The target is a DUF5655 domain-containing protein from Rhodococcus.

Target sequence: MSAAIDEYLAGKDPDATERLLQFRDLVLACGEVDERVHRTEIAWARARVFAAAFIYSSRLEIALDLRRRVHHPQLREAFPTTKTVITHRLTITSGDQLDDTLAALLAEAYDTVGPGTRTR

Starting minibinder sequence: GENEYNWGFSDEDWDIIEEYGHHIFDDFREWLKKNYPEIAKSGEYLKNIKLQKKLMKEFLEYLKKKRQ

The predicted pose of the binder on its target:
Amino acid sequence: MSAAIDEYLAGKDPDATERLLQFRDLVLACGEVDERVHRTEIAWARARVFAAAFIYSSRLEIALDLRRRVHHPQLREAFPTTKTVITHRLTITSGDQLDDTLAALLAEAYDTVGPGTRTR
Amino acid sequence: GENEYNWGFSDEDWDIIEEYGHHIFDDFREWLKKNYPEIAKSGEYLKNIKLQKKLMKEFLEYLKKKRQ
């Protein structure tokens, strides 16, 4: 685990930290990624960012960038963040929600947004 | 298809969205709590895309005025 991610997690809620690390495992399972640690979030990119994670108090919230709007029980908001990409924010409150459905959406984000939208 | 991307954003709207990136959601929520506290508390906008579009457009107009 990198020093940068340790710095982000310092002082964060233990349960939210566990959920973030589980989500991170799903992201890393997609393939090679650039992990960008910021003060307020961790973002994952290939040519461009396709996913992110945020800890708010005791809960994990994630962002998934897709080229279409999807429905999900944990969805909060979905908002176009470019002319071809819709960013979805989901609230994760238990490990059960980090399931195969979410992993499939992550793989879609990795494959369809991560490479960049200009190449098509 | 077109409804998912076509929220009627101007070039200036897109400049703001690009500047904020993923953080636009956090600033939107703070603005919503201040200006529409009952909607923010109930979360009714979360399952109503027409309301989401309307509120996001209003928020972007607020940001334009704040940038002046």

Every structure and every effect on binding described here was computed, not measured.

## Variant 1: D26E+R29E

In binder helix 2, D26 formed a salt bridge with target R89 and a hydrogen bond to Y56. R29 paired with target E61 and E77, close to several target arginines. Following D26E+R29E, the complex showed greatly impaired predicted binding.

The variant could not be placed reliably on the target. Reversing the charge at 29 probably turned attraction to the glutamates into repulsion, although the longer acid at 26 may also have contributed.

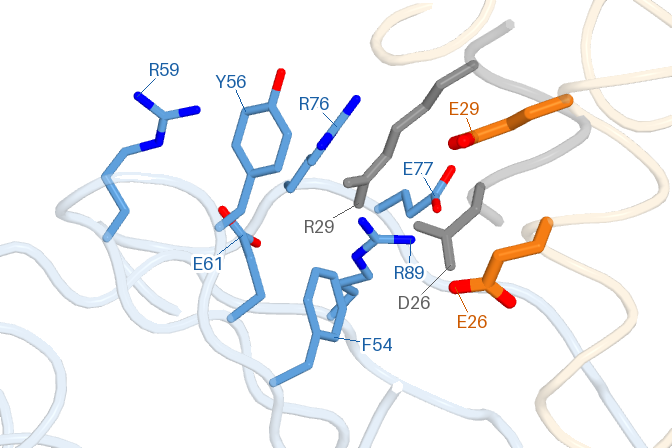
D26E+R29E near target Y56, E61, E77 and R89, with old side chains gray, new ones orange and target residues blue. Each close-up shows one of several predicted models, with close polar atoms joined by dashes; only those that persist from model to model count as bonds in the text.

## Variant 2: F25V

F25, also in binder helix 2, lay against target E77, F79, T87 and R89. Versus the running best, F25V was predicted to bind far better.

The valine kept contact with E77 and R89, and binder F28 now reached target F79. The bulky ring may have kept the helix from settling against the target's strands. This variant became the running best.

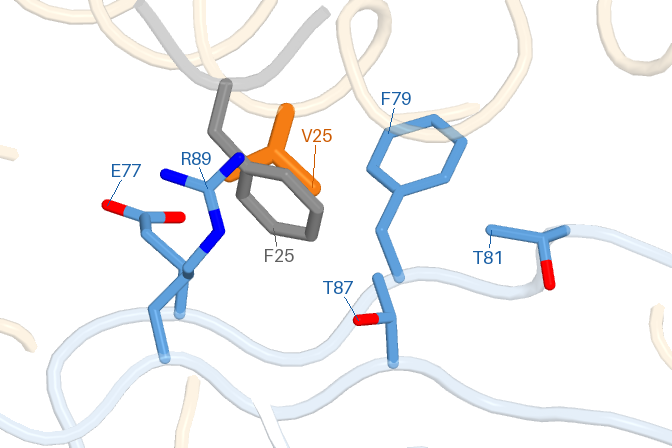
F25V with target E77, F79, T87 and R89.

## Variant 3: L46F

L46, in binder helix 4, touched target L75, R76 and E77, and its backbone hydrogen-bonded to R69. Here L46F raised predicted binding.

The phenylalanine rested on L75 and R76 alone, while binder H22 gained a hydrogen bond to target E41 and binder F9 met target P80. A flat ring plausibly suits a surface made of a leucine and an arginine's long side chain. L46F was carried forward alongside F25V.

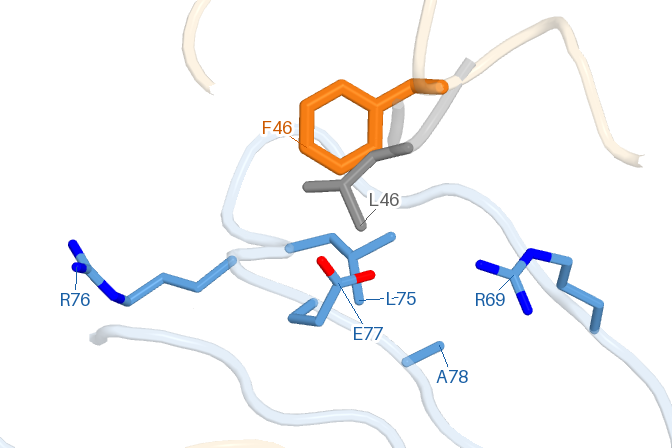
L46F with target R69, L75, R76 and E77.

## Variant 4: N3D+K33E

N3, in the binder's opening loop, had no lasting contact with the target, and K33 in helix 2 sat near the like charge of target R76. Judged against the running best, N3D+K33E conferred much diminished binding in the prediction.

Neither new residue engaged the target, and binder F9, I17 and H22 lost contacts with target P80, F79 and E41, respectively. Removing a repulsion would ordinarily help, so local chemistry does not explain the result.

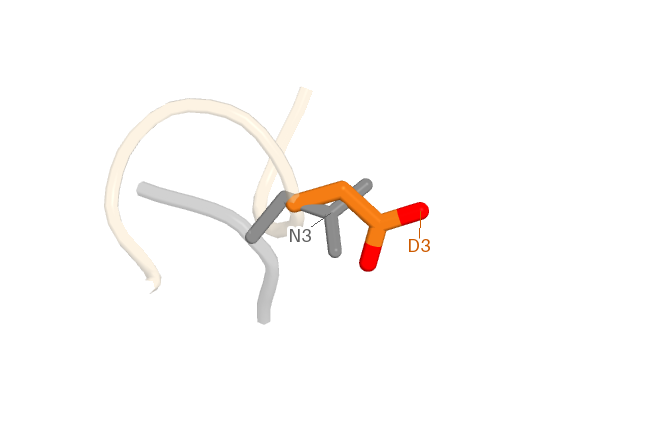
N3D, with no target residue close enough to draw.

## Variant 5: F46R+I49L

Binder F46 covered target L75 and R76, while I49 in helix 5 only grazed target R69. In the F46R+I49L variant, predicted recognition of the target was far poorer.

L49 made fuller contact with R69, but R46 lost L75 and brought a positive charge up to R76. That repulsion is a likely cause, though the substitutions were not tested separately.

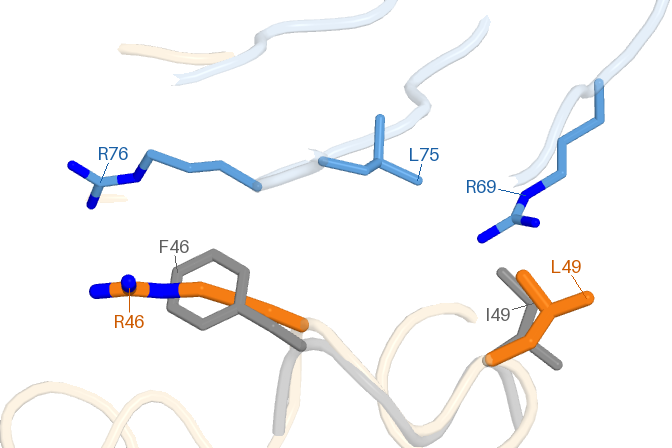
F46R+I49L near target R69, L75 and R76, with the old binder laid onto the new pose.

## Variant 6: I17K

I17, in binder helix 1, nestled against target F79 and T81. Compared with the running best, the I17K variant's modelled hold on the target was much looser.

No dependable binding arrangement emerged. The position probably needs isoleucine's particular nonpolar shape, and a lysine would also bring a charge beside the F79 ring.

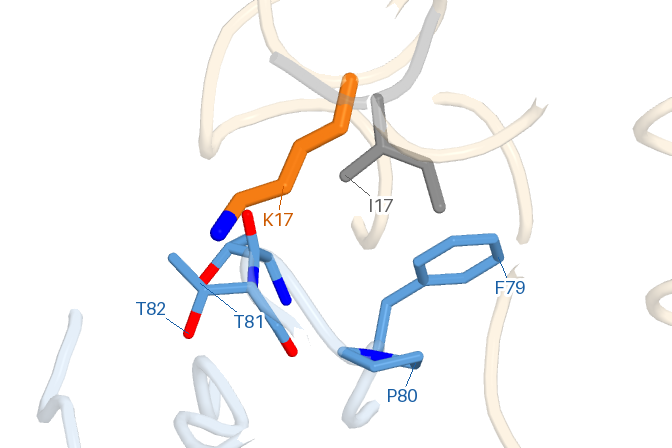
I17K laid onto the earlier design's pose, near target F79 and T81.

## Variant 7: N3D

The substitution at binder N3, a loop residue that stayed clear of the target, now came alone. Following N3D, the complex showed severely impaired predicted binding.

D3 stayed clear too, yet binder W7 lost target I86 and binder I17 again lost target F79. The contacts offer no direct cause. N3D was sufficient for a large loss, however, so the fourth variant's result cannot be pinned on K33E.

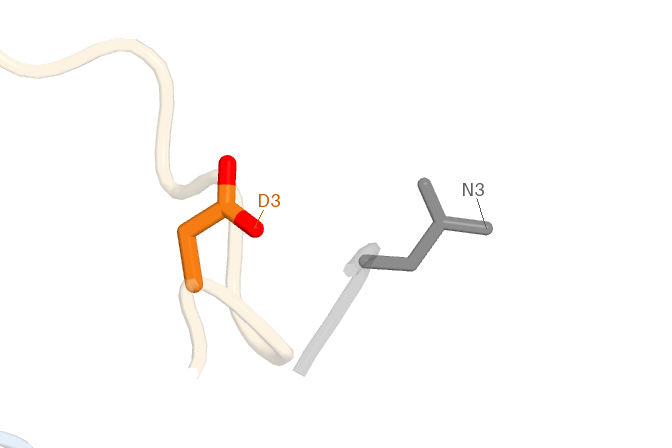
N3D, with the old binder laid onto the new pose and no target residue close enough to draw.

## Variant 8: G8D

G8 lay between binder W7 and F9 in the opening loop and had no persistent target partner. Versus the running best, G8D was computed to bind far worse.

The aspartate found no partner either, and the flanking W7 and F9 lost target I86 and P80, respectively. Glycine permits backbone angles that other residues resist, and the loop may need these to position its aromatic side chains.

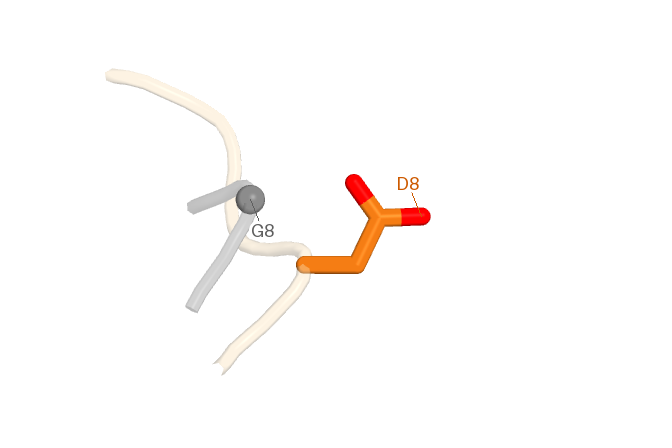
G8D, with no target residue near enough to be shown.

## Variant 9: D26W+M56E

Binder D26 was paired with target R89, and M56 in helix 5 leaned on target F79 and P80. Here D26W+M56E sharply lowered predicted binding.

The variant's position on the target was uncertain. One substitution removed a salt-bridging acid and the other put a charge at a hydrophobic patch, so either could be responsible.

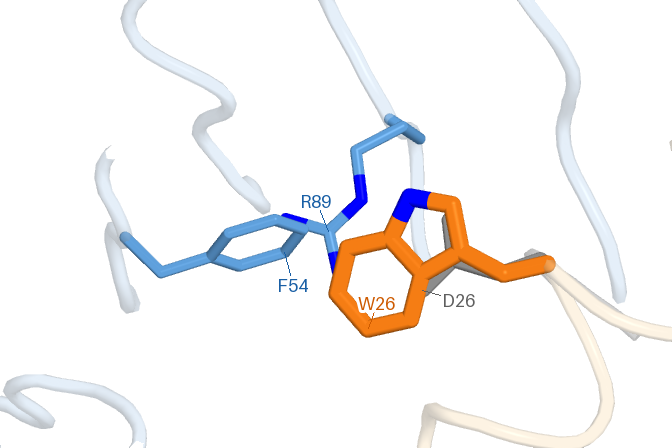
D26W laid onto the earlier design's pose, near target F54 and R89.

## Variant 10: V25A+R29F

Binder V25 touched target E77, A78, F79 and R89. Binder R29 formed a salt bridge with E77 and a hydrogen bond to the backbone of target R76. Relative to the running best, V25A+R29F conferred greatly diminished predicted binding.

No convincing complex was obtained. Alanine may be too small to fill the space at 25, and phenylalanine can make neither of the arginine's polar bonds.

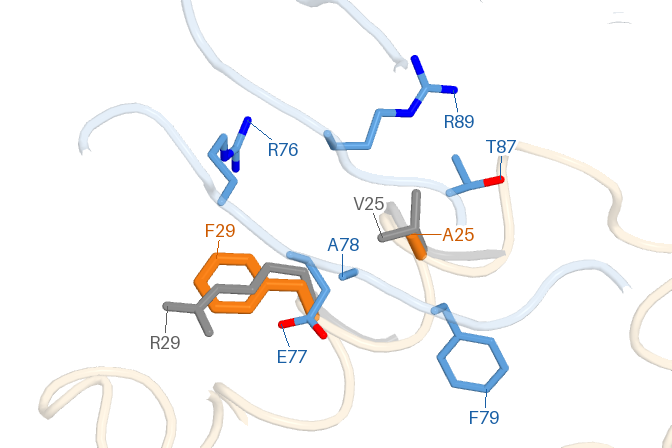
V25A+R29F with target R76, E77, A78, F79 and R89.

## Variant 11: I17L

Binder I17, resting on target F79 and T81, was exchanged for its isomer. In the I17L variant, computed recognition of the target was much poorer.

The leucine kept T81 but lost F79. Taken with I17K, this suggests that being hydrophobic is not enough here, and that branching next to the backbone helps the side chain fit against the ring.

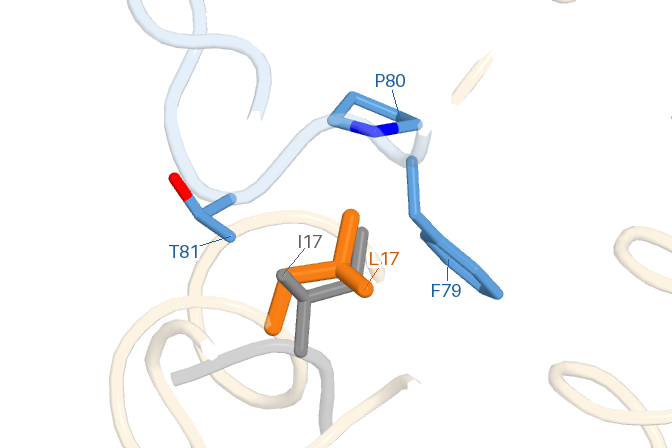
I17L with target F79, P80 and T81.

## Variant 12: Y45F

Y45, in binder helix 4, lay against target E77 and hydrogen-bonded to it. Judged against the running best, the Y45F variant's predicted grip was far looser.

It had no well-defined placement on the target. Since only a hydroxyl group was removed, the hydrogen bond to E77 appears to be an important anchor.

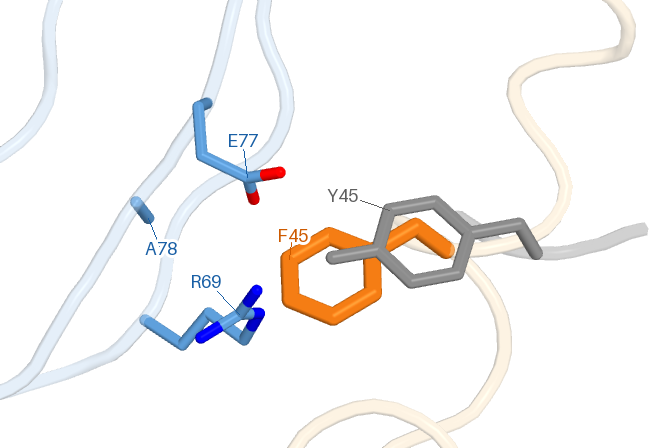
Y45F laid onto the earlier design's pose, near target R69, E77 and A78.

## Variant 13: D26L

Binder D26, the salt-bridge partner of target R89, was changed on its own. Following D26L, the modelled complex showed strongly impaired binding.

The leucine touched target F54 and R89, but nonpolar contact apparently could not replace the charge pair. This is the most direct evidence for the value of the aspartate.

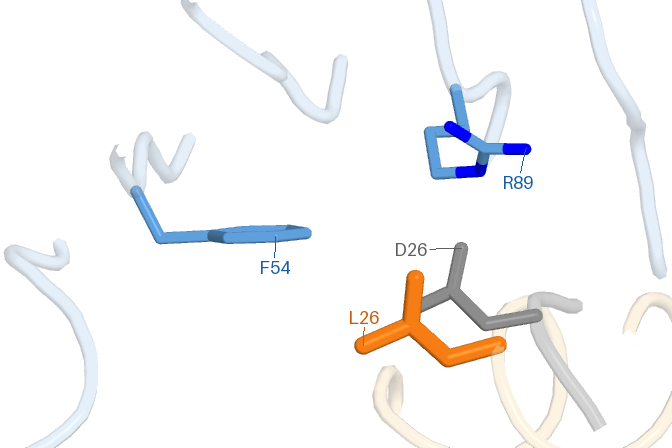
D26L with target F54 and R89.

## Variant 14: L60W

L60, in binder helix 5, was among the side chains surrounding target F79. Versus the running best, L60W was expected to bind much worse.

The prediction gave no trustworthy arrangement of the two proteins. Tryptophan is probably too large for the cluster around F79, where it could crowd both the target and neighboring binder residues.

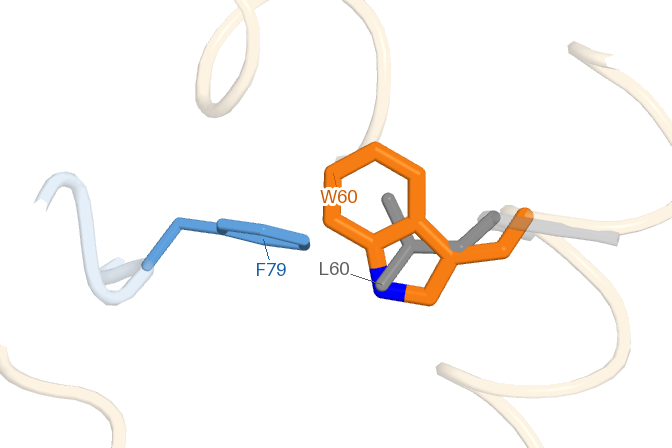
L60W laid onto the earlier design's pose, beside target F79.

## Variant 15: D26T+F59L

Binder D26 was paired with target R89, and F59 in helix 5 contacted target F79. Here D26T+F59L lowered predicted binding by a wide margin.

The binding mode was left unresolved. Threonine cannot form the salt bridge, which fits the D26L result, and leucine offers F79 less surface than phenylalanine does. Their separate effects are unknown.

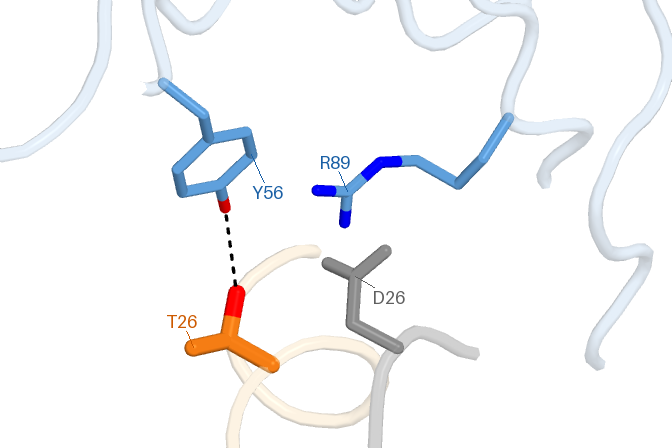
D26T with target Y56 and R89.

## Variant 16: V25M+Y45D

Binder V25 sat among target E77, A78, F79 and R89, and binder Y45 hydrogen-bonded to E77. Judged against the running best, V25M+Y45D conferred far weaker computed binding.

The binder shifted on the target, leaving M25 touching only F79 and D45 without a partner. An acid at 45 would be expected to repel E77, and methionine may be too long for a position where valine did well.

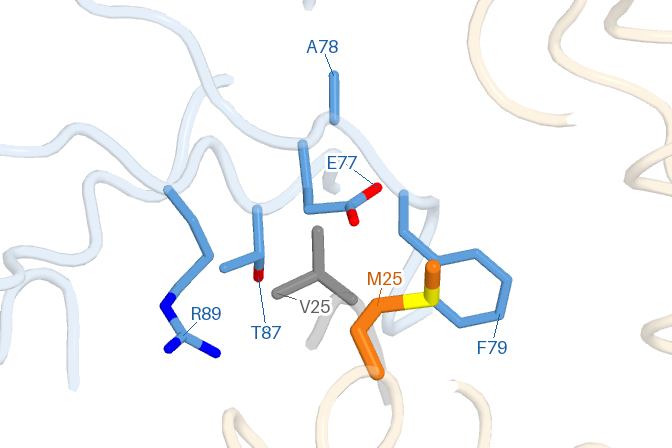
V25M with target E77, A78, F79 and R89.

## Variant 17: D26S+Y45F

Binder D26 and Y45 made polar bonds to target R89 and E77, respectively. In the D26S+Y45F variant, predicted recognition of the target was far poorer.

No reliable complex was found. Y45F had already had this effect alone, so the result says little about serine at 26.

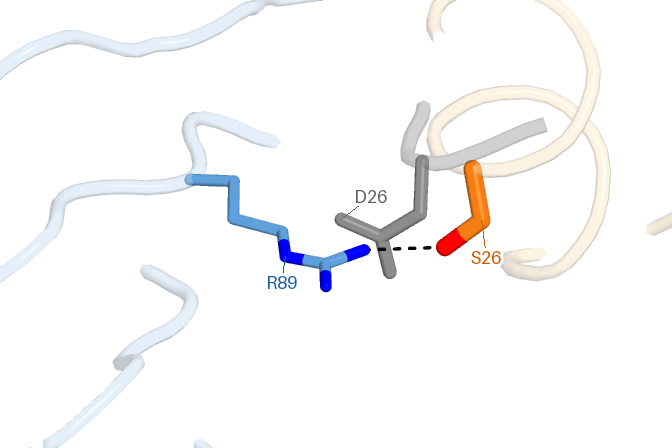
D26S beside target R89.

## Variant 18: E4L+K33E

In the running best, binder loop residue E4 had no consistent target contact, and binder K33 still lay near target R76. Against that design, the E4L+K33E variant's predicted hold on the target was firmer.

L4 settled against target R67, while E33 only brushed R76. The gain may reflect new nonpolar contact along the R67 side chain, relief of the repulsion with R76, or both. The pair was kept in the running best.

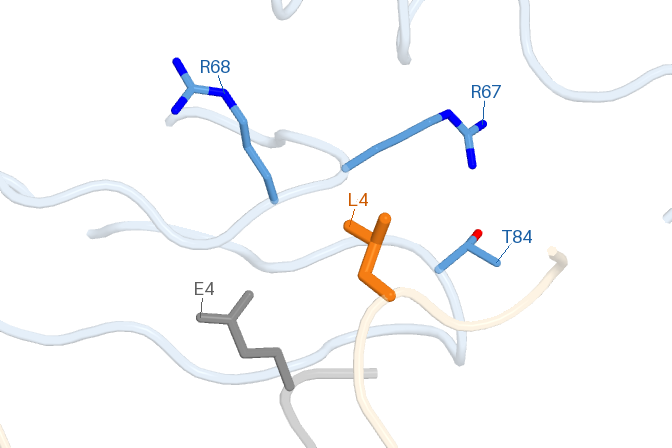
E4L near target R67, R68 and T84, with the old binder laid onto the new pose.

## Variant 19: W14Y+F28L

W14, in binder helix 1, spanned target P80, T82 and K83, and F28 in helix 2 touched target E77 and F79. Following W14Y+F28L, the complex showed greatly impaired predicted binding.

The variant could not be docked with any certainty. Both replacements are smaller and probably left gaps at the interface, though neither can be singled out.

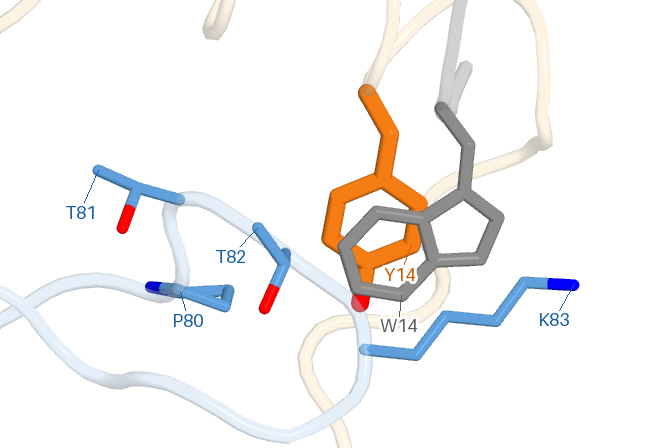
W14Y with target P80, T81, T82 and K83.

## The best design

The best design was variant 18, which carried E4L+F25V+K33E+L46F. It was predicted to bind far better than the starting minibinder, and its interface was modelled with confidence.

Final sequence: GENLYNWGFSDEDWDIIEEYGHHIVDDFREWLEKNYPEIAKSGEYFKNIKLQKKLMKEFLEYLKKKRQ

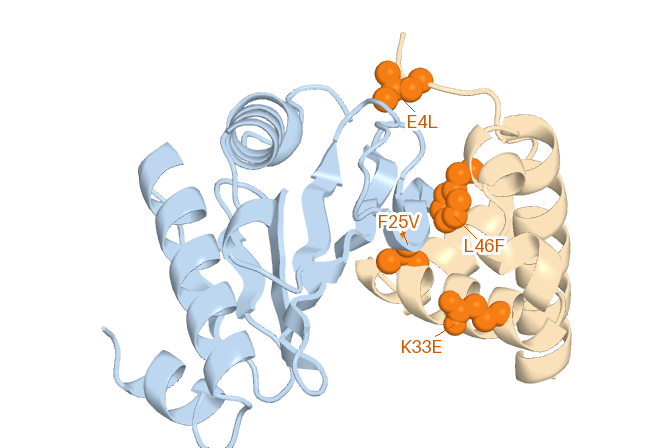
The final complex, with the target pale blue, the binder pale orange and the side chains that differ from the start as orange spheres.

## What this target wants

The predictions favor a closely fitted hydrophobic cluster around target F79, formed by binder I17, I24, V25, F28, M56, F59 and L60. Shape mattered within it: valine outperformed phenylalanine at 25, isoleucine outperformed leucine at 17, and tryptophan was poorly tolerated at 60. Alongside, binder W7, F9 and W14 covered target P80, and a phenylalanine was favored at binder position 46, against target L75 and R76.

Around this cluster, the predictions favor specific polar partners: an aspartate at binder position 26 for target R89, and a tyrosine at 45 for target E77. Binder R29 also bonded to E77, and H22 and H23 to target E41, although R29 was only changed in combination and the histidines were never varied. Leucine at 4 and glutamate at 33 were favored as a pair.

The predictions argue against removing the D26 or Y45 bonds, placing charges beside target F79, and probably placing an arginine at binder position 46 next to target R76. They also disfavor aspartate at binder positions 3 and 8, where a substitution cost predicted binding even though the residue made no lasting contact with the target.